Substitutions in an antibody Fv modelled against a TetR/AcrR family repressor

The target was the TetR/AcrR family transcriptional repressor of the mexJK operon, from Actinomycetes.

Target sequence: MTEHGPRRSPAKRRAILDAAIKVFTDQGYARTSVDAIAAVAGVGKQTVYGHFGDKEQLFLAAIQEARSAVSGPLAGGGAAGTPGIALSGDPREDLTALGERILDIALSPRVSALHRLTIAEVAHHPQLQRTWRESSASADGAVVGYLRDRDADGRLRVPDPARAARQFSHLVITEGRVETAYGMLPLRPERRHAIAADAADLIVRAHRP

Starting Fv, numbered sequentially along its heavy (H:) and light (L:) chains, with target residues left unprefixed below: VH: QVQLQESGPGLVAPSQSLSITCTVSGFSLSDAIMNWVRQPPGKGLEWLGMILISGFTSYNSALKSRLSISKDNSKSQVFLKMNSLHTDDTARYYCARSYRRAMDYWGQGTTVTVSS VL: DIVLTQSPASLSASVGETVTITCRASGNIGTSLAWYQQKQGKSPQLLVYYTSNLQDGVPSRFSGSGSGTQYSLKINSLQPDDFGSYYCQHSDLTTTFGGGTKLEIK

Predicted starting complex, target first:
């Protein structure tokens, strides 16, 4: 049972997460210790435990931080200094914009590196599969919410918004991953748009009112 | 039974901010699209903005710089904030639920007077 | 932004007459047009959504029609309870109302 340290600092939290992303991607999950992350962050190990609990929770937080650093929120808007995606009102255009943002996150250097190390180590650390899935829950929710809005306003007929959102995300992410060797190679800007637009077209055609 | 009720300050001075709360019952706010509409005395209806199920907001383009809409699903409340009030902002303010791009349930409205 | 222009702004009619109120859109709005009735001192009430679909509980003497940029609300056989103001509304990314039509007893 770890002892909680002094009052937690937002600046220290960010320093620990940046250090965690660096150390995990450099050394892999199995070889990374909380002590090593604390050293890179310039804090004591009790401060790391106080903020995050254990190594698994720290890894989850590192993935979430890497995702959020790529772009602003997928949904919402009008919040001070953090605008979401600007919706056009056309489902094909809006899903394309959401797909482009999802692709940017999935193929970003830090997120794709954390994903590749998860794949490499999951056979010996099965809990990493659950941690990875948990890290993506908020992004999945944004597409679900969007599809619920289009069902409520009659622009689409979406009897199972969660399933449709999963199908959309899988179409976008898998195509991007295959084309870039899981983020090891760059994706051309025209391919980014085309991948998202093709997935959006399929979802819209399948959910006409 | 669906109910919407607005609660606001009544009288506000020019240049100050307006805050109105809409409390809903009979449906889950997390499943609903909610709107704010105002009506100046003797005049027509003016849409101010909406908040979607997803949390996206959309605003009347002429008023967008002064408006903020938010909600708290756990409290069944929708909030309207309007900054930099003018006497022209004197109106009855309504919240309304929309479905299929039409407003099927309305609150009774609350009157706000902007006067020095 | 779409602008809705209602005409006439004011209309006098007798009980039993048939009246038509029009709403012109500044651009093509498809079927996304609703009609509301507002009686003096009351909140608006939805009459018609998607151009021609009657809201539950609305008498069949009300009917909506139109397409493209031209839309109409027709009220057959006016009743005393029908006098008040009428508004059209379009919703897309933003929402807009027409200027209103006041229907008065002659």

All structures were computed, and every statement about binding is a prediction from a modelled interface, not a measurement.

The first variant combined H:L52N, H:F56I and L:L93I, and predicted affinity decreased sharply. H:L52 had rested against D149, H:F56 against L74, A75, G76, I85 and L87, and L:L93 against L87 and S88. Altering these nonpolar contacts together may have removed too much support, but there was no reliable pose to check.

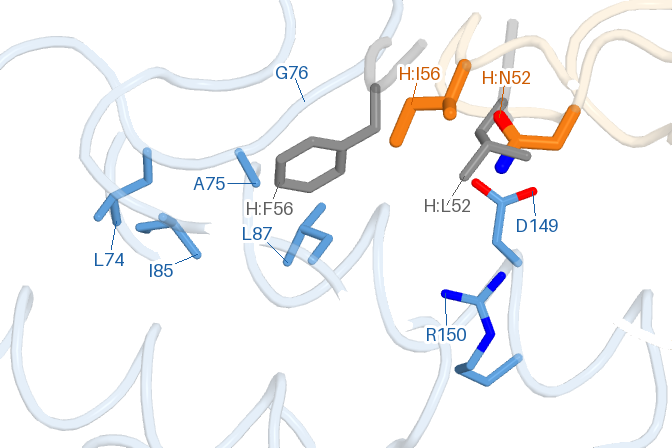
H:F56I and H:L52N near L74, I85, L87 and D149, with old side chains gray, new ones orange and target residues blue. Only one of the repeated predictions is pictured each time, with dashes for its possible hydrogen bonds; a bond that most other predictions lack is treated as absent in the text.

With H:I53K, H:R100I and L:Y50S, predicted affinity fell steeply, and the model could not place the Fv with confidence. H:I53 had packed against R148 and D149, so a lysine there might be repelled by R148. The short serine probably could not reproduce the hydrogen bond from L:Y50 to the D153 backbone. H:R100 had bonded to A152 backbone to backbone.

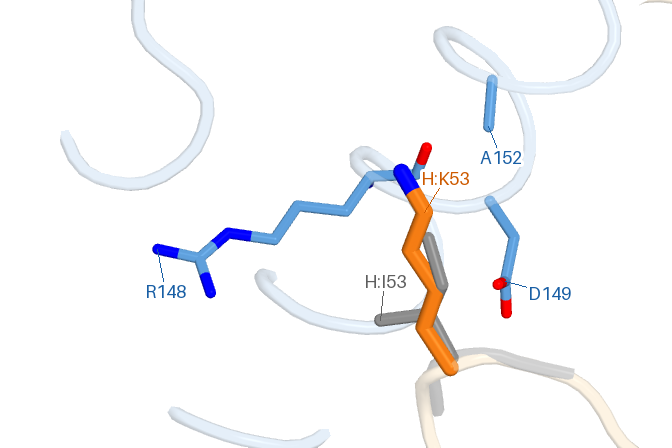
H:I53K overlaid on the reference pose, beside R148, D149 and A152.

Next came H:L52F, H:I53P and H:F56I, which increased predicted affinity and became the reference. The pose shifted. H:F52 kept the contact with D149, while H:P53 gave up a backbone hydrogen bond to D149 but lay against R148, D149 and A152. H:I56 only grazed T82 and D149, and H:I33 gained contact with A152 and D153.

H:Y99 and H:R100 lost their contacts with A152, and L:Y50 its bond to D153. A closer nonpolar fit along the target helix plausibly outweighed these losses, though no single substitution can be credited.

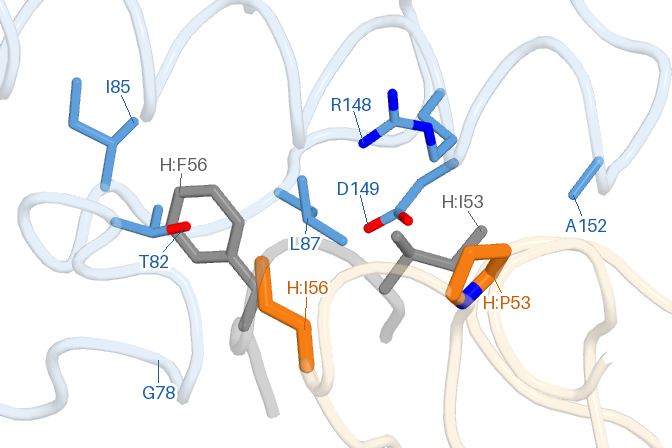
H:F56I and H:I53P with T82, L87, R148, D149 and A152.

The pair H:I33L and L:L93E decreased predicted affinity. Leucine at H:33 still covered A152 and D153, but L:E93 traded packing on the L87 to G89 loop for a salt bridge with R155. H:D31 also paired with R148, while H:S54 lost contact with G145 and H:R101 its packing on D153. Exposed salt bridges compete with water and may have been poor compensation.

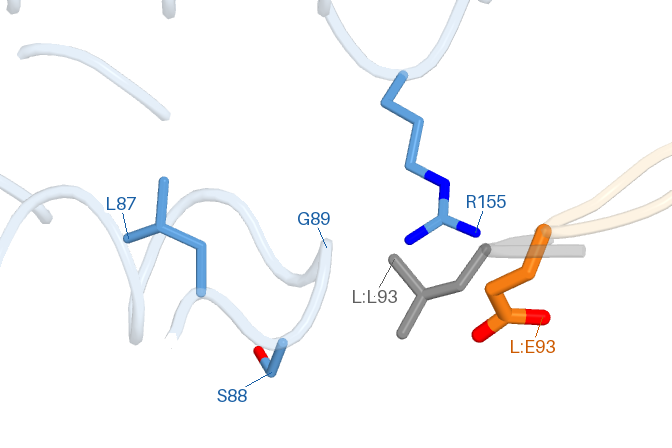
L:L93E with L87, S88, G89 and R155.

H:S30D with H:I33R brought a large decrease in predicted affinity, and no dependable pose. H:S30 had only brushed R148, whereas H:I33 sat directly against A152 and D153. A long, charged arginine may not have fitted that spot, even with aspartates nearby.

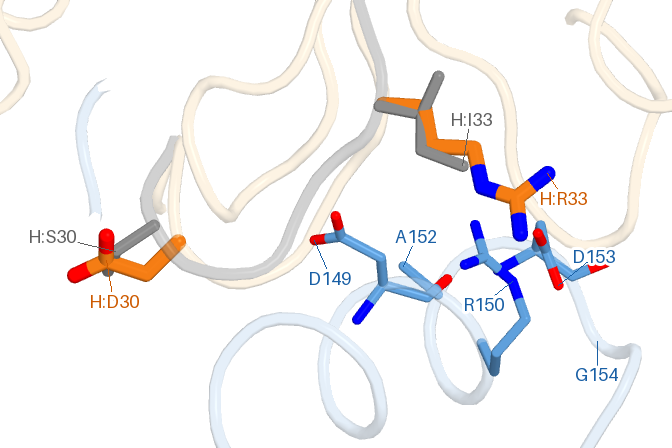
H:I33R and H:S30D laid onto the reference pose near D149, R150, A152 and D153.

Predicted affinity dropped substantially with H:F52W, H:I56F and H:R101N. Tryptophan added bulk where H:F52 met D149, phenylalanine enlarged a peripheral residue, and asparagine shortened the side chain that had lain on D153. Crowding in CDR-H2 was a possible cause, but the pose was too uncertain to tell.

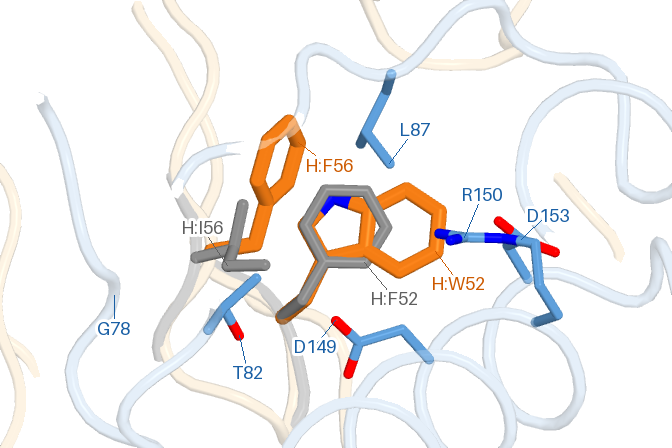
H:F52W and H:I56F superimposed on the reference pose near T82, L87, D149 and D153.

A variant carrying H:S54T and L:Y50W showed a large decrease in predicted affinity. Threonine preserved the serine's hydrogen bonds to D149 and its contact with G145, and added packing on D149. L:W50 lost the tyrosine's faint contact with D153 and G154, the pose moved, and H:R101 stopped packing on D153. These modest changes did not explain the size of the drop.

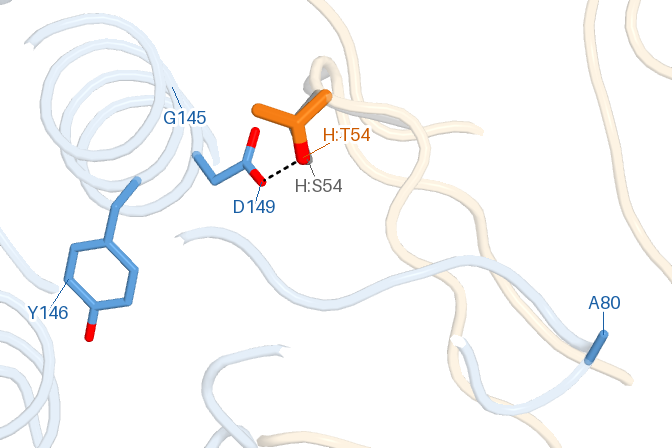
H:S54T with A80, G145, Y146 and D149.

H:A32V and H:M34V together increased predicted affinity, making this the new reference. Neither original residue had touched the target steadily, and afterwards only H:V32 grazed A152. The pose shifted, and H:R101 lost its packing on D153. The valines may have adjusted how CDR-H1 sat, since direct contacts hardly accounted for the gain.

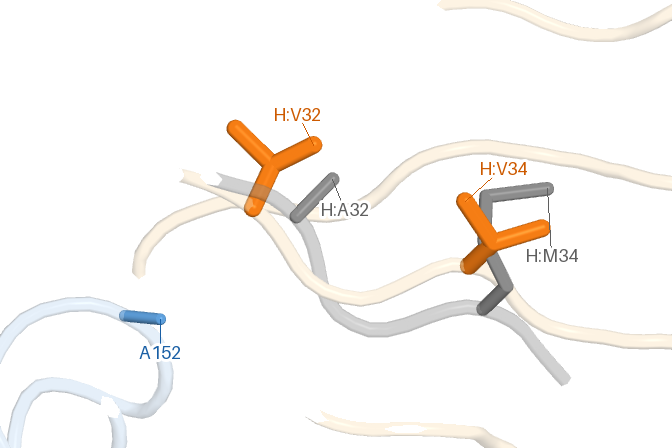
H:A32V and H:M34V, with target residue A152.

Reversing three charges through H:R100D, H:R101D and L:D92R decreased predicted affinity greatly and left no credible pose. In the reference, H:R100 formed a salt bridge with D151, bonded to the D151 and A152 backbones and packed on G154. H:R101 bonded to the D153 backbone, and L:D92 paired with R155. Although the two binder arginines lay near R157 and R155, any relief of repulsion was probably outweighed by turning both salt bridges into like-charge pairs.

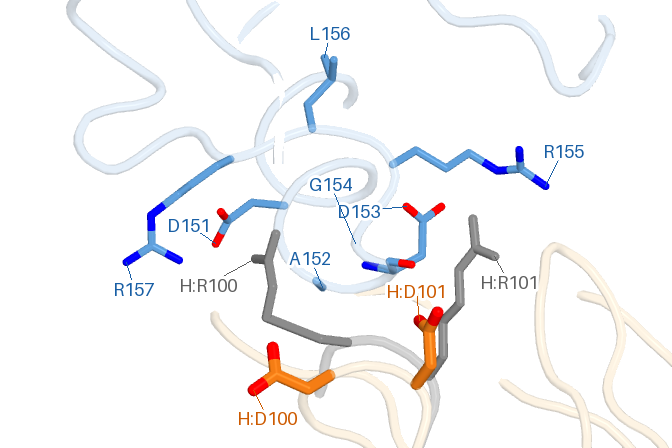
H:R100D and H:R101D overlaid on the reference pose along D151 to R157.

For H:S30D, H:F52V and H:P53R, the decrease in predicted affinity was large, with the binding mode unresolved. H:S30 had been marginal, but H:F52 had covered D149 and D153, and H:P53 had fitted against R148, D149 and A152. Valine offered less surface, and arginine would have put a bulky positive group near R148.

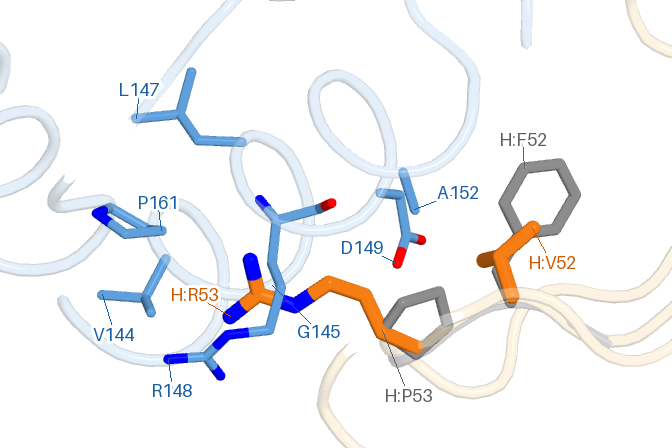
H:P53R and H:F52V placed on the reference pose near G145, R148, D149 and A152.

The combination of H:S98T, H:A102P and L:T95A increased predicted affinity and was carried forward as the reference. None of these positions had made steady contact, and only H:T98 now brushed A152 and D153. In the shifted pose H:R100 gained packing on D151 and R157, while H:F52 left D153. H:R101 lost its bond to D153 but also moved away from the like charge of R155. Proline and threonine restrict backbone motion, so a better positioned CDR-H3 was one plausible explanation.

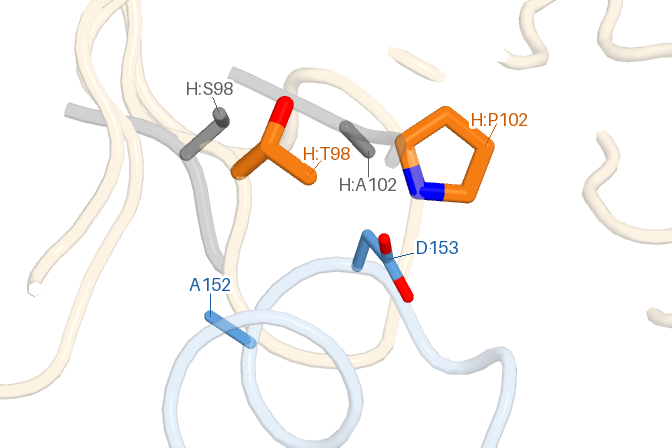
H:S98T and H:A102P with A152 and D153.

Restoring two starting residues, by H:V32A and H:P53I, decreased predicted affinity. H:A32 lost the light touch on A152. H:I53 regained the backbone hydrogen bond to D149 and still met R148 and A152, but no longer packed on D149. H:Y99 returned to A152. The recovered contacts apparently did not make up for the fit of proline and valine.

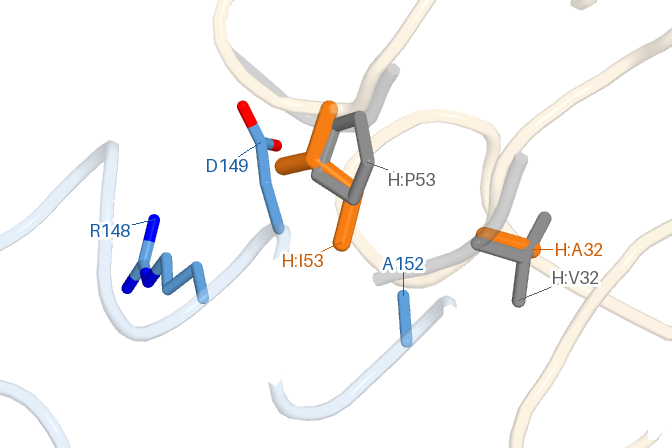
H:P53I and H:V32A beside R148, D149 and A152.

H:F52G, L:Y50W and L:L93Y produced a steep decrease in predicted affinity. The pose changed, with L:W50 now against G154, L:Y93 reaching R150 as well as L87 and G89, and H:T98 against D153. Glycine at H:52, however, scarcely reached D149. Losing that aromatic ring may have cost more than the larger light-chain residues added.

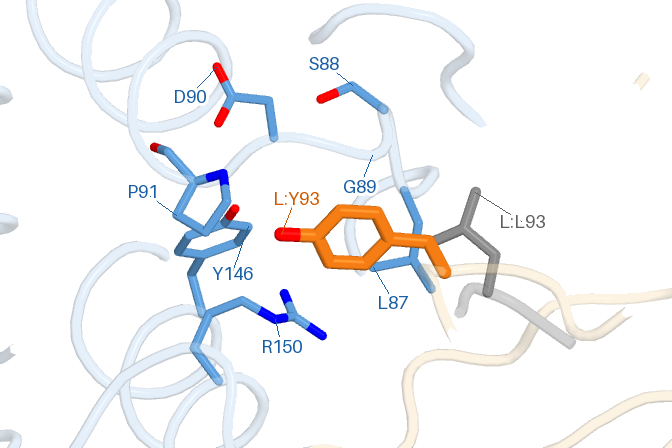
L:L93Y with L87, S88, G89 and R150.

With H:P53I, H:G55S and L:Y50W, predicted affinity decreased. Isoleucine again exchanged packing on D149 for a backbone hydrogen bond, H:S55 lost the glycine's slight contact with G78, and L:W50 settled against G154. H:S30 and H:D31 gained polar contacts with R148, and H:Y99 met A152. The added contacts did not explain the result, although losing the proline may have contributed.

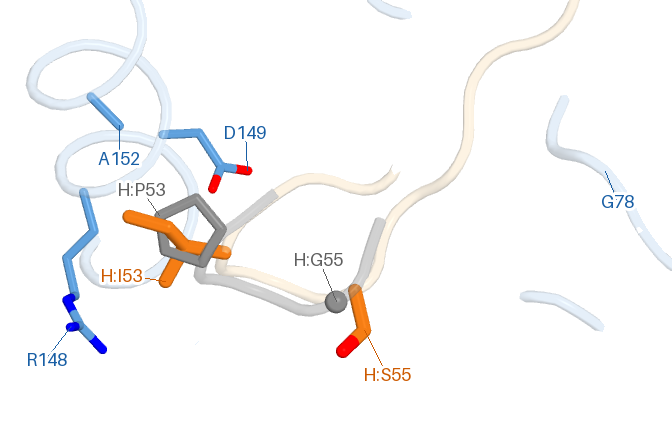
H:P53I and H:G55S with G78, R148, D149 and A152.

H:P53K paired with L:L93H decreased predicted affinity markedly, and no trustworthy pose emerged. Both replaced a nonpolar contact with a more polar side chain, at the R148, D149 and A152 patch and at L87 and G89 respectively. Either could have been responsible.

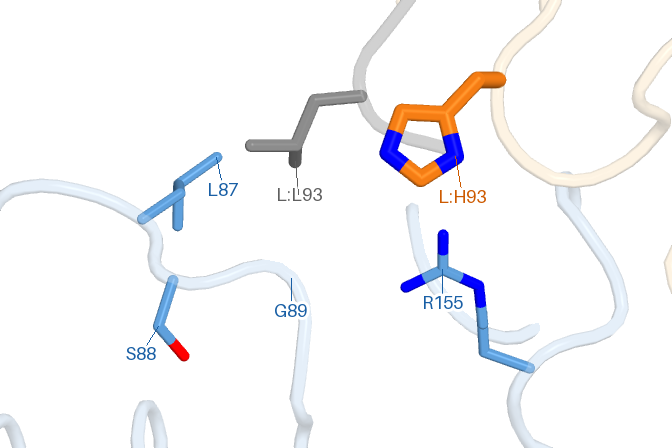
L:L93H overlaid on the reference pose near L87, S88, G89 and R155.

The best design overall carried H:A32V, H:M34V, H:L52F, H:I53P, H:F56I, H:S98T, H:A102P and L:T95A. Its modelled interface was confident, and its predicted affinity was far higher than at the start.

Final sequence: VH: QVQLQESGPGLVAPSQSLSITCTVSGFSLSDVIVNWVRQPPGKGLEWLGMIFPSGITSYNSALKSRLSISKDNSKSQVFLKMNSLHTDDTARYYCARTYRRPMDYWGQGTTVTVSS VL: DIVLTQSPASLSASVGETVTITCRASGNIGTSLAWYQQKQGKSPQLLVYYTSNLQDGVPSRFSGSGSGTQYSLKINSLQPDDFGSYYCQHSDLTATFGGGTKLEIK

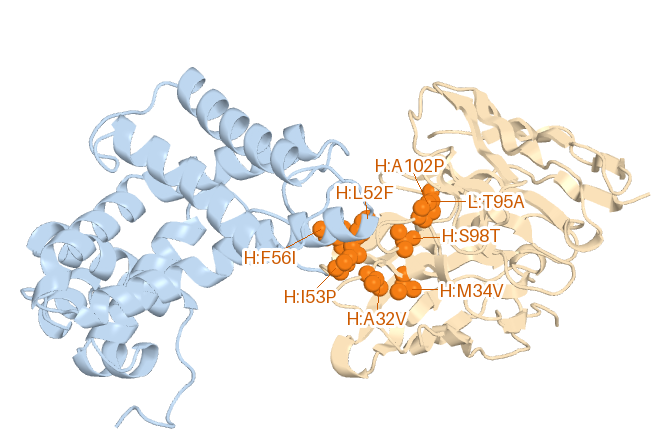
The final complex, with the target pale blue, the binder pale orange and side chains that differ from the start as orange spheres.

The predictions favor a close, largely nonpolar fit against the target helix from G145 to D153, despite its many charges. That means isoleucine at H:33 on A152 and D153, phenylalanine at H:52 on D149, and proline at H:53 across R148, D149 and A152. They also favor serine at H:54 hydrogen bonding to D149, arginine at H:100 pairing with D151 and bonding to the A152 backbone, and leucine at L:93 on L87 and G89. Substitutions just behind the interface, in CDR-H1 and CDR-H3, are worth exploring too.

The modelled outcomes argue against positive residues at H:33 or H:53, a much smaller or larger residue at H:52, polar replacements for L:L93, tryptophan at L:50 and reversal of the charges facing D151 and R155. Extra salt bridges or hydrogen bonds did not by themselves signal higher predicted affinity. Every variant contained several substitutions, so these preferences remain inferences from combinations.